Substitutions in a nanobody against an IDEAL domain-containing protein

The target is an IDEAL domain-containing protein from Clostridiaceae.

Target sequence: MARKIIKDTKYCQIFSQGKMLDEEYTYCIERIFVKAKDREEIRFSLYKDTVMTPQRYIPRSLDVTEEELIELIKQAIENSVFSKEFIKNLNELLNQKQSKN

Starting nanobody, numbered sequentially along the chain: QVQLVESGGGLVQTGDSLRLSCAASGRTRSAQAMGWFRQAPGKERELVAAIDVVNEKTYYADFAKGRFTISRDNAKNMLYLRMSSLKPEDTAVYYCAAARYAYLITTVSYYKYWGQGTQVTVSS

The predicted pose of the binder on its target:
């Protein structure tokens, strides 16, 4: 399947986005290819609709590999960063995705 | 902050089709999930269909698959449920609902905004 590039910047190519809207803000988790590092990373990013520019990128983002993200989630679970309800909801969400595929 | 008004219910015969409408107003840009739920007498409110308004993915209860279609008109802030091949067991009050988030879009307890409902009665 040909991979669609949503946005191509000097720093990276963005291949896919999960979006959450909150008024003028769009919160995203994105799959990017980081040109200087020659690897894919997951970006947590923010965009804002302004008078002059729709969906303006708001610096700064957190960019991590999938392996780094899983490690952070493990650490968060083990140090009680996440509530029990959050973990329950995340588990239910993941089970829905596995059942569908 | 979100107001929802359903319309289009009524009395129909088994096998008929019917389209429900839901007009949304207020702060609708903050709702990422919209859905249709139903409640028959003596039963709990249950999912019929839902849509993620950002990625447009749709979700259906098993009884609705193949018979019901959820759709949305973004420009008019309208949500629709087209129901076909109606059966007496589809008799219920149908509710339009909206939620801030879509991560558990099929879970009734995550919907915070509700319409007052529209009655659908399917006779034998």
């Amino acid at each position: 399947m040909a991979r669609k590039i949503i946005k191509d910047t000097k720093y990276c190519q963005i291949f896919s986005q999960g979006k959450m809207l909150d008024e003028e803000y769009t919160y995203c988790i994105e799959r990017i290819f980081v040109k200087a590092k020659d690897r894919e990373e997951i970006r947590f990013s923010l965009y804002k609709d302004t008078v002059m520019t729709p969906q303006r990128y708001i610096p700064r983002s957190l960019d991590v590999t999938e392996e780094e993200l899983i490690e952070l989630i493990k650490q968060a679970i083990e140090n009680s960063v996440f509530s029990k309800e959050f973990i329950k909801n995340l588990n239910e969400l993941l089970n829905q995705k596995q059942s569908k595929n | 902050q979100v107001q929802l008004v359903e319309s289009g219910g009524g009395l129909v015969q088994t096998g008929d089709s019917l389209r429900l409408s839901c007009a949304a107003s207020g702060r609708t840009r903050s709702a990422q999930a919209m859905g249709w739920f139903r409640q028959a007498p003596g039963k709990e409110r249950e999912l019929v269909a839902a849509i993620d308004v950002v990625n447009e993915k749709t979700y259906y209860a098993d009884f609705a698959k193949g018979r019901f279609t959820i759709s949305r008109d973004n420009a008019k802030n309208m949500l629709y449920l087209r129901m076909s091949s109606l059966k007496p067991e589809d008799t219920a009050v149908y509710y339009c609902a909206a939620a801030r988030y879509a991560y558990l879009i099929t879970t009734v307890s995550y919907y915070k905004y509700w319409g007052q409902g529209t009655q659908v009665t399917v006779s034998s």

Every structure and binding outcome described here comes from computation, not from experiment.

1. The first variant carries Y110→K in the binder's CDR3, where the tyrosine hydrogen-bonds to target N89. Predicted affinity is higher, and this variant becomes the running best. The lysine only grazes target N89. Elsewhere in the binder, S30 gains a backbone hydrogen bond to target E23 and Q32 packs against target M20, while R100 loses its bond to the target L21 backbone. The benefit may lie in these adjustments, since the lysine's own contact does not explain it.

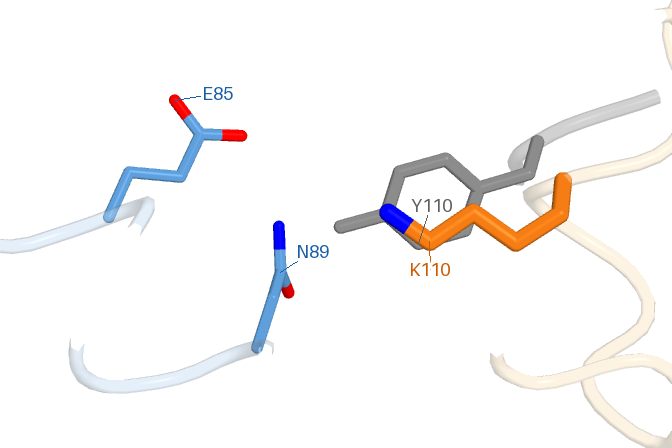
Y110→K beside target E85 and N89, with the old side chain gray, the new one orange and target residues blue. These views use one predicted model apiece and draw its polar contacts as dashes; a bond that most other predictions lack is treated as absent in the text.

2. R29→K in CDR1 comes with Y101→M and K110→N in CDR3. R29 packs against target E23, hydrogen-bonds to its backbone and forms a salt bridge with target D49; Y101 rests on target M20, and K110 grazes target N89. Predicted affinity is essentially unchanged, so the running best stays. K29 holds target E23 without the salt bridge, M101 still covers target M20, and N110 has no lasting contact. Methionine probably supplies much the same nonpolar surface as the ring.

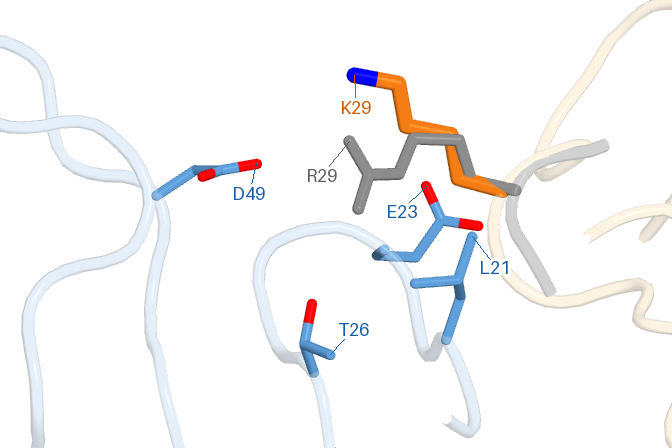
R29→K with target L21, E23, T26 and D49.

3. This variant combines R27→G, R29→W and V54→H. Both arginines lie against target E23, and V54, in CDR2, packs against target K19 and L21. The set is expected to reduce affinity greatly and is dropped. The complex cannot be modelled reliably. Removing two positive charges beside an acidic patch is a plausible cause, though the polar histidine may also contribute.

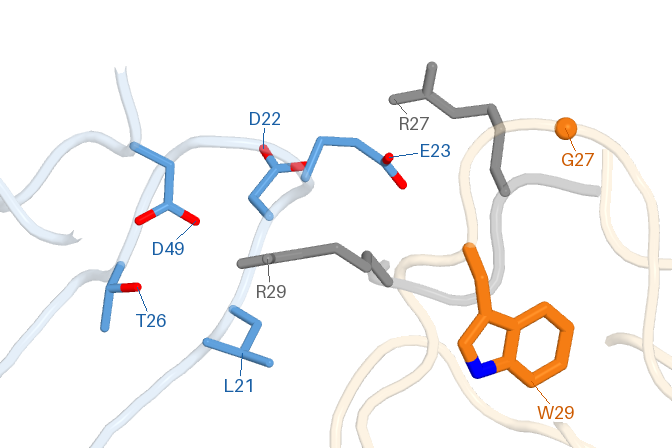
R29→W and R27→G, overlaid on the earlier pose, with target L21, D22, E23 and D49.

4. Next come S30→Y, Y103→W and L104→R. S30 hydrogen-bonds to target D22 and E23. Y103 and L104 lie on a target helix at N89 and L93, the leucine also reaching target E92 and Q96. Predicted affinity is lower, and nothing is kept. Y30 packs against target E23, W103 retains the tyrosine's partners, and R104 hydrogen-bonds to target N89 and forms a salt bridge with target E92. However, the binder shifts, and its R27 and R29 lose contacts with target E23, which may outweigh the new bonds.

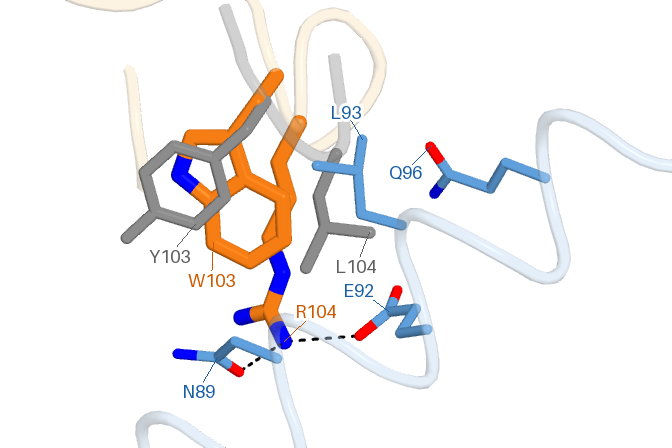
L104→R and Y103→W with target N89, E92, L93 and Q96.

5. Here L104→R accompanies R29→Y and Q32→E. L104 sits on the target helix, R29 engages target E23 and D49, and Q32 hydrogen-bonds to the backbone of target K19 and L21 while touching M20 between them. Predicted affinity is far lower, leaving the running best in place. No dependable binding geometry emerges. One possible reason is that glutamate, unlike glutamine, has no side-chain hydrogen to donate to a backbone carbonyl.

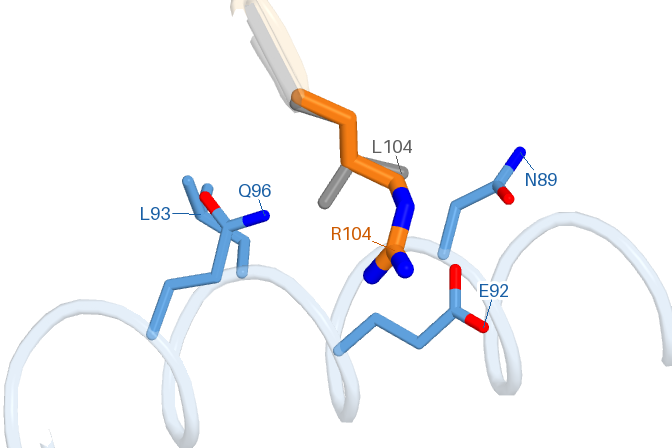
L104→R, overlaid on the earlier pose, with target N89, E92, L93 and Q96.

6. The single substitution T106→I alters a CDR3 residue that only brushes target Q96. It is expected to leave affinity about the same and is not adopted. Isoleucine finds no steady partner, suggesting that this position is peripheral.

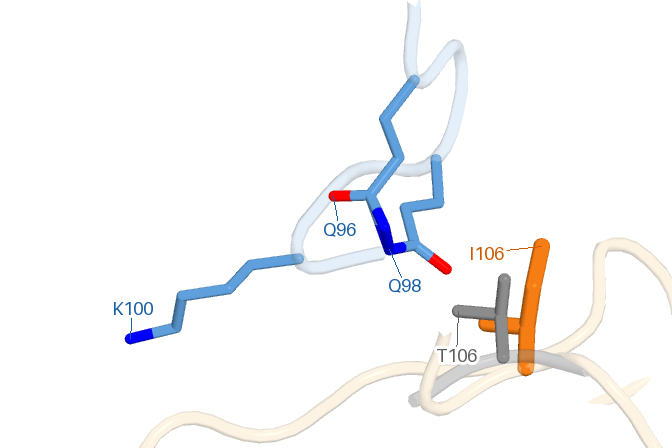
T106→I with target Q96, Q98 and K100.

7. R29→N, Q32→E and R100→N are made together. R29 and R100 form salt bridges with target D49 and D22 respectively, and Q32 bonds to the backbone of the target strand. A large reduction in affinity is expected, and the variant is discarded. Its placement on the target is uncertain. Losing two positive charges and adding a negative one probably suits this acidic region poorly, although no substitution can be singled out.

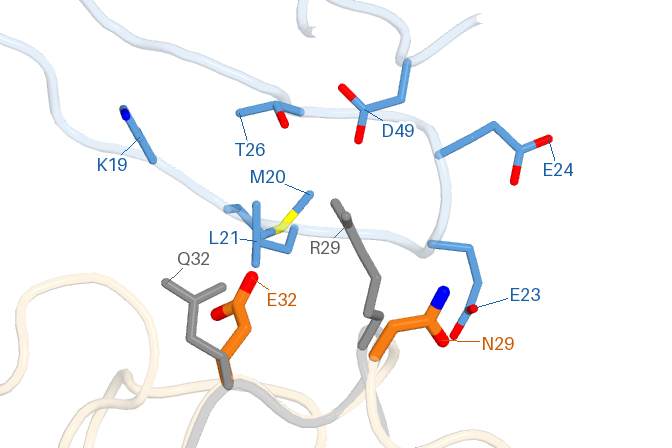
R29→N and Q32→E, overlaid on the earlier pose, with target K19, M20, L21, E23 and D49.

8. The substitutions are Q32→N, E56→D and Y101→R. Q32 bonds to the backbone of target K19 and L21, Y101 rests on target M20, and E56, in CDR2, has no steady contact. Together they are expected to enhance affinity, and all three enter the running best. N32 keeps the bond to target L21 and packs against target M20 and L21; R101 still covers target M20, and D56 remains free. Binder R29 gains a backbone-to-backbone bond with target E23, while binder R100 loses its salt bridge. The shorter amide may fit the strand more closely, and the added positive charge may suit the nearby acids, but their effects cannot be separated.

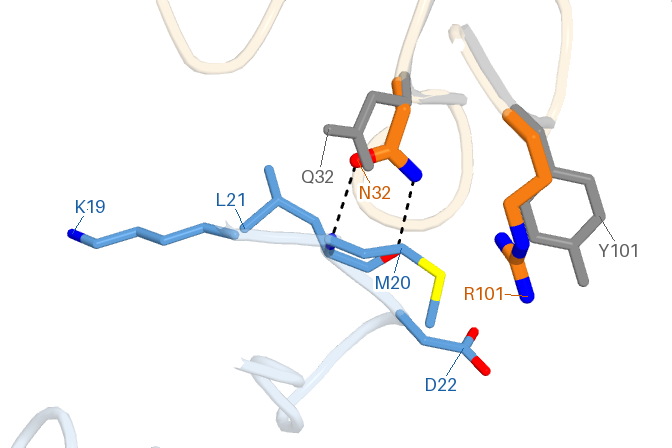
Q32→N and Y101→R with target K19, M20, L21 and D22.

9. R29→K is now joined by V54→D and T58→K. R29 engages target E23 and D49, V54 packs against target K19 and L21, and T58 skims target S99. Predicted affinity is much lower, and the running best is retained. No trustworthy complex is obtained. Because variant 2 tolerates K29, suspicion falls on CDR2, particularly on placing a carboxylate where valine makes a nonpolar contact.

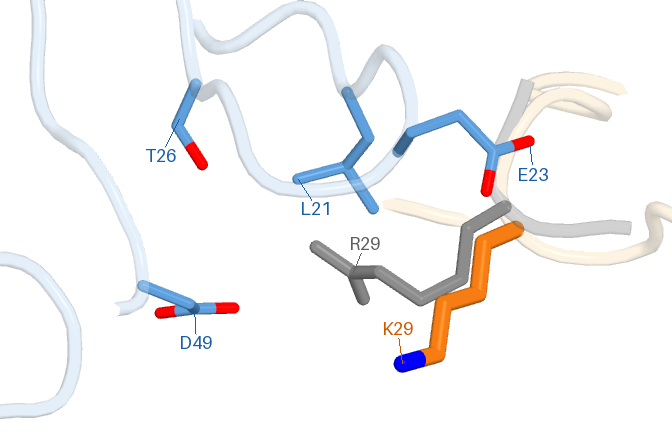
R29→K with target L21, E23, T26 and D49.

10. This variant brings R29→N, N32→G and Y103→F. R29 holds target E23 and D49, N32 sits on target M20 and L21, and Y103 touches target N89 and L93. The combination is expected to reduce affinity sharply and is set aside. Neither N29 nor G32 keeps a steady contact, and F103 retains only target N89. A new hydrogen bond from binder T106 to target Q96 apparently cannot compensate for CDR1 losing so much of its hold.

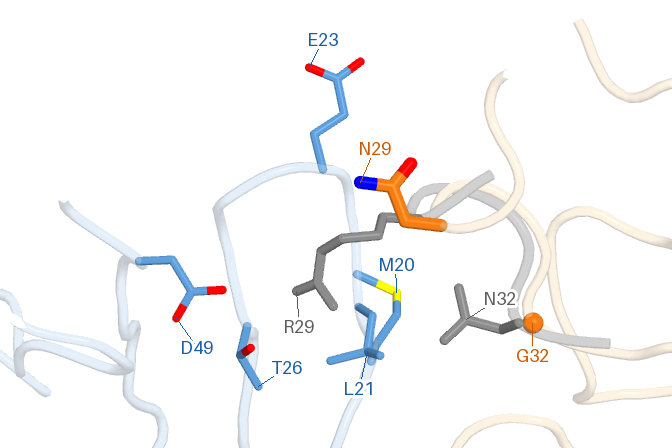
R29→N and N32→G with target M20, L21, E23, T26 and D49.

11. R29→K is tested alone, replacing the arginine that contacts target E23 and D49. Predicted affinity hardly moves, and arginine stays. Lysine preserves the packing and backbone-to-backbone bond with target E23 but lacks the salt bridge to target D49, which therefore seems to contribute little.

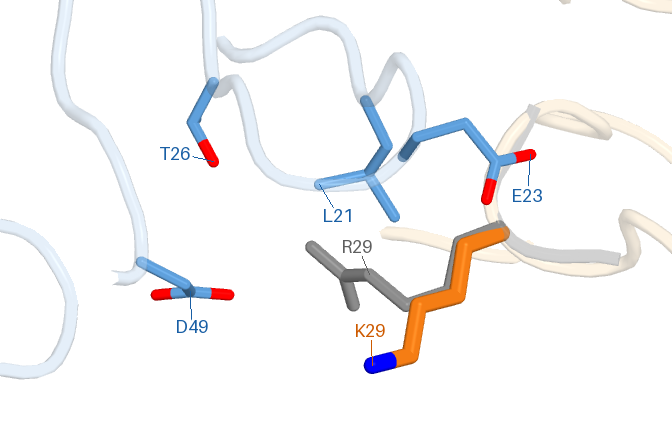
R29→K with target L21, E23, T26 and D49.

12. T28→H and S30→L in CDR1 come with T58→L in CDR2. S30 packs against target E23 and makes a backbone hydrogen bond to it, while T28 and T58 lightly touch target E23 and S99 respectively. Predicted affinity is higher, making this the running best. L30 packs against target E23; H28 and L58 have no steady partners. The binder shifts, so that its N55 packs against target K19 and bonds to that residue's backbone, and its R101 forms a salt bridge with target D22. Binder R27 loses packing, and R29 hydrogen bonds, at target E23. The gain may come from the new seating rather than any one side chain.

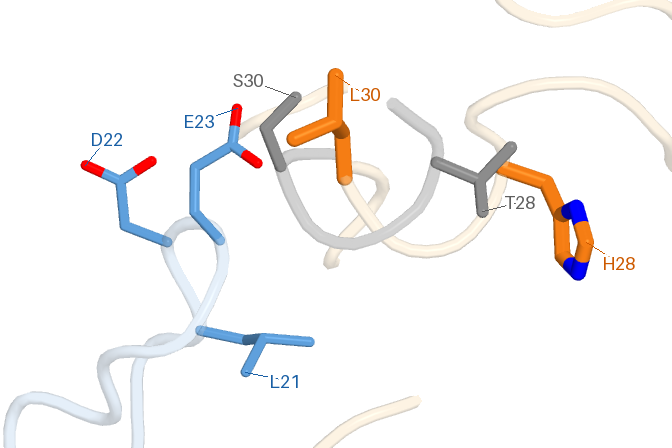
S30→L and T28→H with target L21, D22 and E23.

13. V54→I and L104→V are combined with the reversion K110→Y. V54 touches target K19, L104 packs against target N89, E92 and L93, and K110 grazes target N89. Predicted affinity drops steeply, and none is carried forward. The model gives no reliable placement. Valine may be too short to reach across the helix, and variant 1 suggests that restoring tyrosine also has a cost.

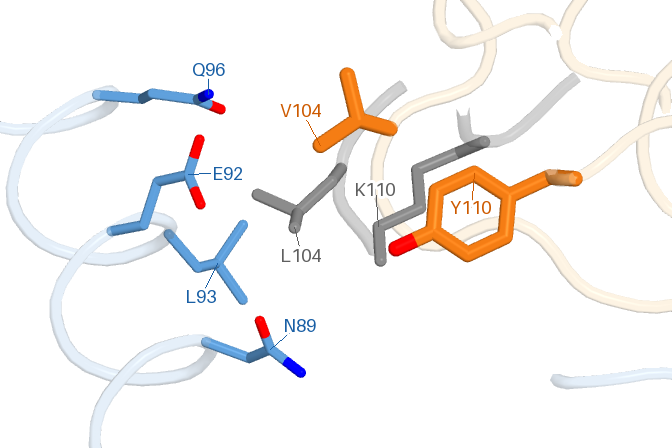
L104→V and K110→Y with target N89, E92, L93 and Q96.

14. R29→S replaces an arginine that now only brushes target L21. No appreciable change in affinity is predicted, and the running best stands. Serine makes the same faint contact, suggesting that the shifted pose depends little on this side chain.

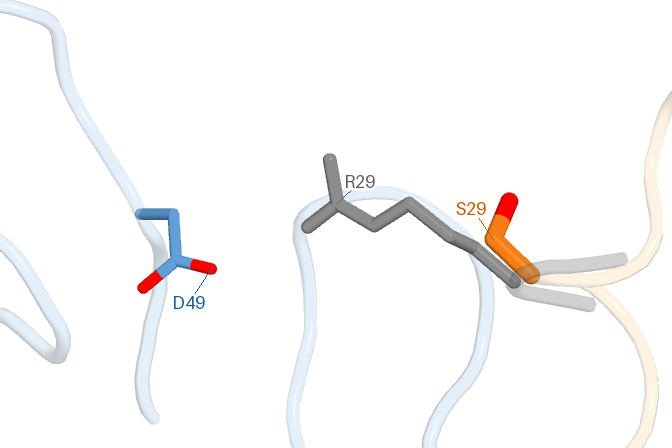
R29→S with target D49.

15. L104→H changes only the leucine lying on target N89, E92 and L93. It is expected to reduce affinity, so leucine is kept. Histidine makes only slight contact with target N89 and E92. The binder moves and, despite some new CDR1 packing, its L30, Y103 and T107 lose contacts with target E23, N89 and Q96 respectively. A flat, polar ring probably fits this helical surface less well than leucine does.

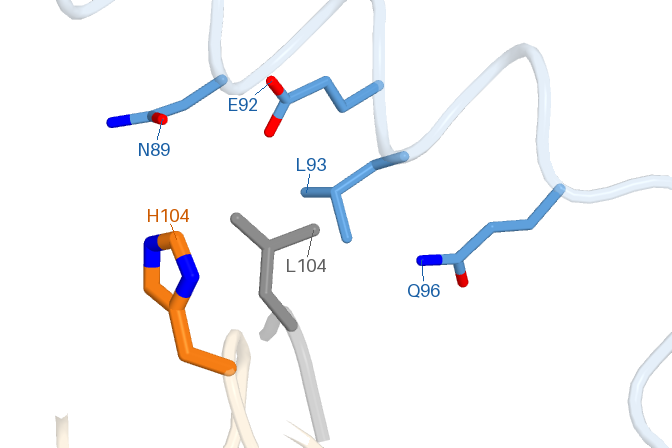
L104→H with target N89, E92, L93 and Q96.

16. This variant carries N32→F, N55→L and L104→F. The asparagines hydrogen-bond to the target backbone at L21 and K19 respectively, and L104 rests on the target helix. Predicted affinity is far lower, and the set is rejected. New contacts cannot be assigned with confidence. Neither replacement for asparagine can form side-chain hydrogen bonds, a likely cost, and phenylalanine may also fit the helix poorly.

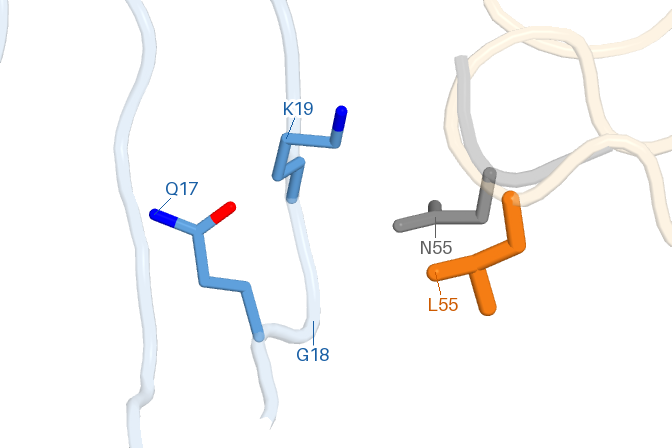
N55→L, overlaid on the earlier pose, with target Q17, G18 and K19.

17. R29→Y puts an aromatic ring where arginine skims target L21. Affinity is expected to stay about level, and the substitution is not kept. Tyrosine touches target L21 just as lightly, again pointing to a permissive position.

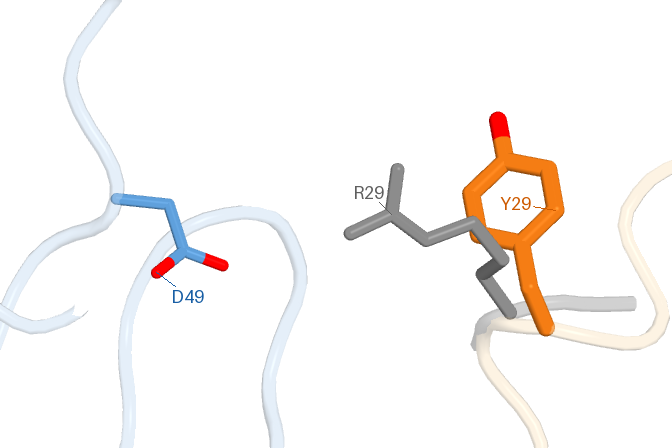
R29→Y with target D49.

18. Y59→S in CDR2 is combined with L104→F and K110→R. Y59 and K110 make marginal contact with target K97 and N89 respectively, whereas L104 packs against target N89, E92 and L93. The variant is expected to reduce affinity greatly and is dropped. No credible pose is found. Loss of leucine's fit is the likeliest cause, given variant 15, although phenylalanine is not tested alone.

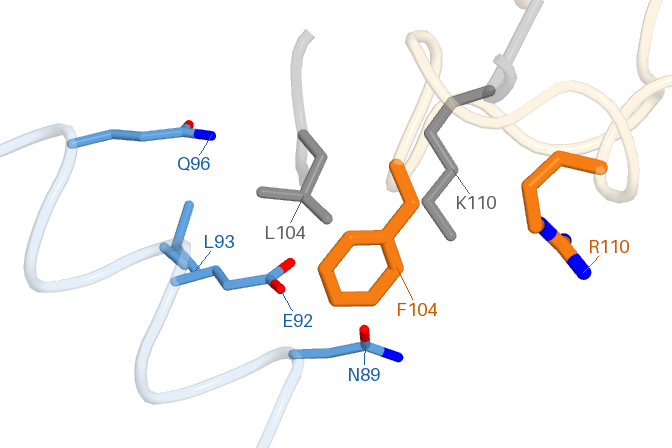
L104→F and K110→R with target N89, E92, L93 and Q96.

19. N32→E, N55→Y and R101→V all face the target strand. The asparagines bond to its backbone, and R101 covers target M20 while pairing with target D22. Predicted affinity is much lower, so the running best is unchanged. The bound arrangement is uncertain, but removing both amides and a salt bridge while adding negative charge plausibly undermines recognition of the strand.

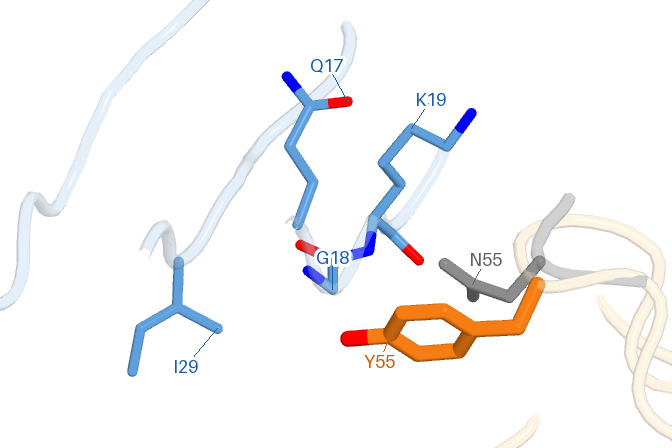
N55→Y, overlaid on the earlier pose, with target Q17, G18, K19 and I29.

The overall best design is variant 12: QVQLVESGGGLVQTGDSLRLSCAASGRHRLANAMGWFRQAPGKERELVAAIDVVNDKLYYADFAKGRFTISRDNAKNMLYLRMSSLKPEDTAVYYCAAARRAYLITTVSKYKYWGQGTQVTVSS

It carries T28→H, S30→L, Q32→N, E56→D, T58→L, Y101→R and Y110→K. Its predicted affinity is far higher than that of the starting nanobody, and its interface is modelled with moderate confidence.

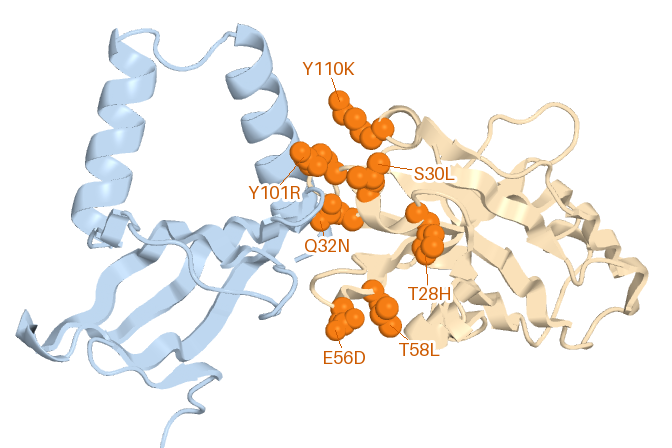
The final complex, with the target pale blue, the binder pale orange and side chains that differ from the start as orange spheres.

The predictions favor a binder that holds two parts of this target together. Along the target strand and loop from K19 to E23, they favor short amides at binder positions 32 and 55 for backbone hydrogen bonds, with nonpolar packing from binder L30 and V54. Positive side chains complement the acids there: in the final model, binder R27 pairs with target E23, and both R100 and R101 pair with target D22. On the target helix, they favor leucine at binder position 104, supported by Y103 against target N89 and T107 bonded to target Q96. Lysine is preferred to tyrosine at binder position 110, while positions 29 and 106 tolerate the single substitutions tried.

The predictions disfavor replacing binder L104: every variant that does so has lower predicted affinity, although only histidine is tested alone. They also argue against acidic residues at binder positions 32 and 54, and against removing the amides or several arginines at once, though this evidence comes from combined substitutions.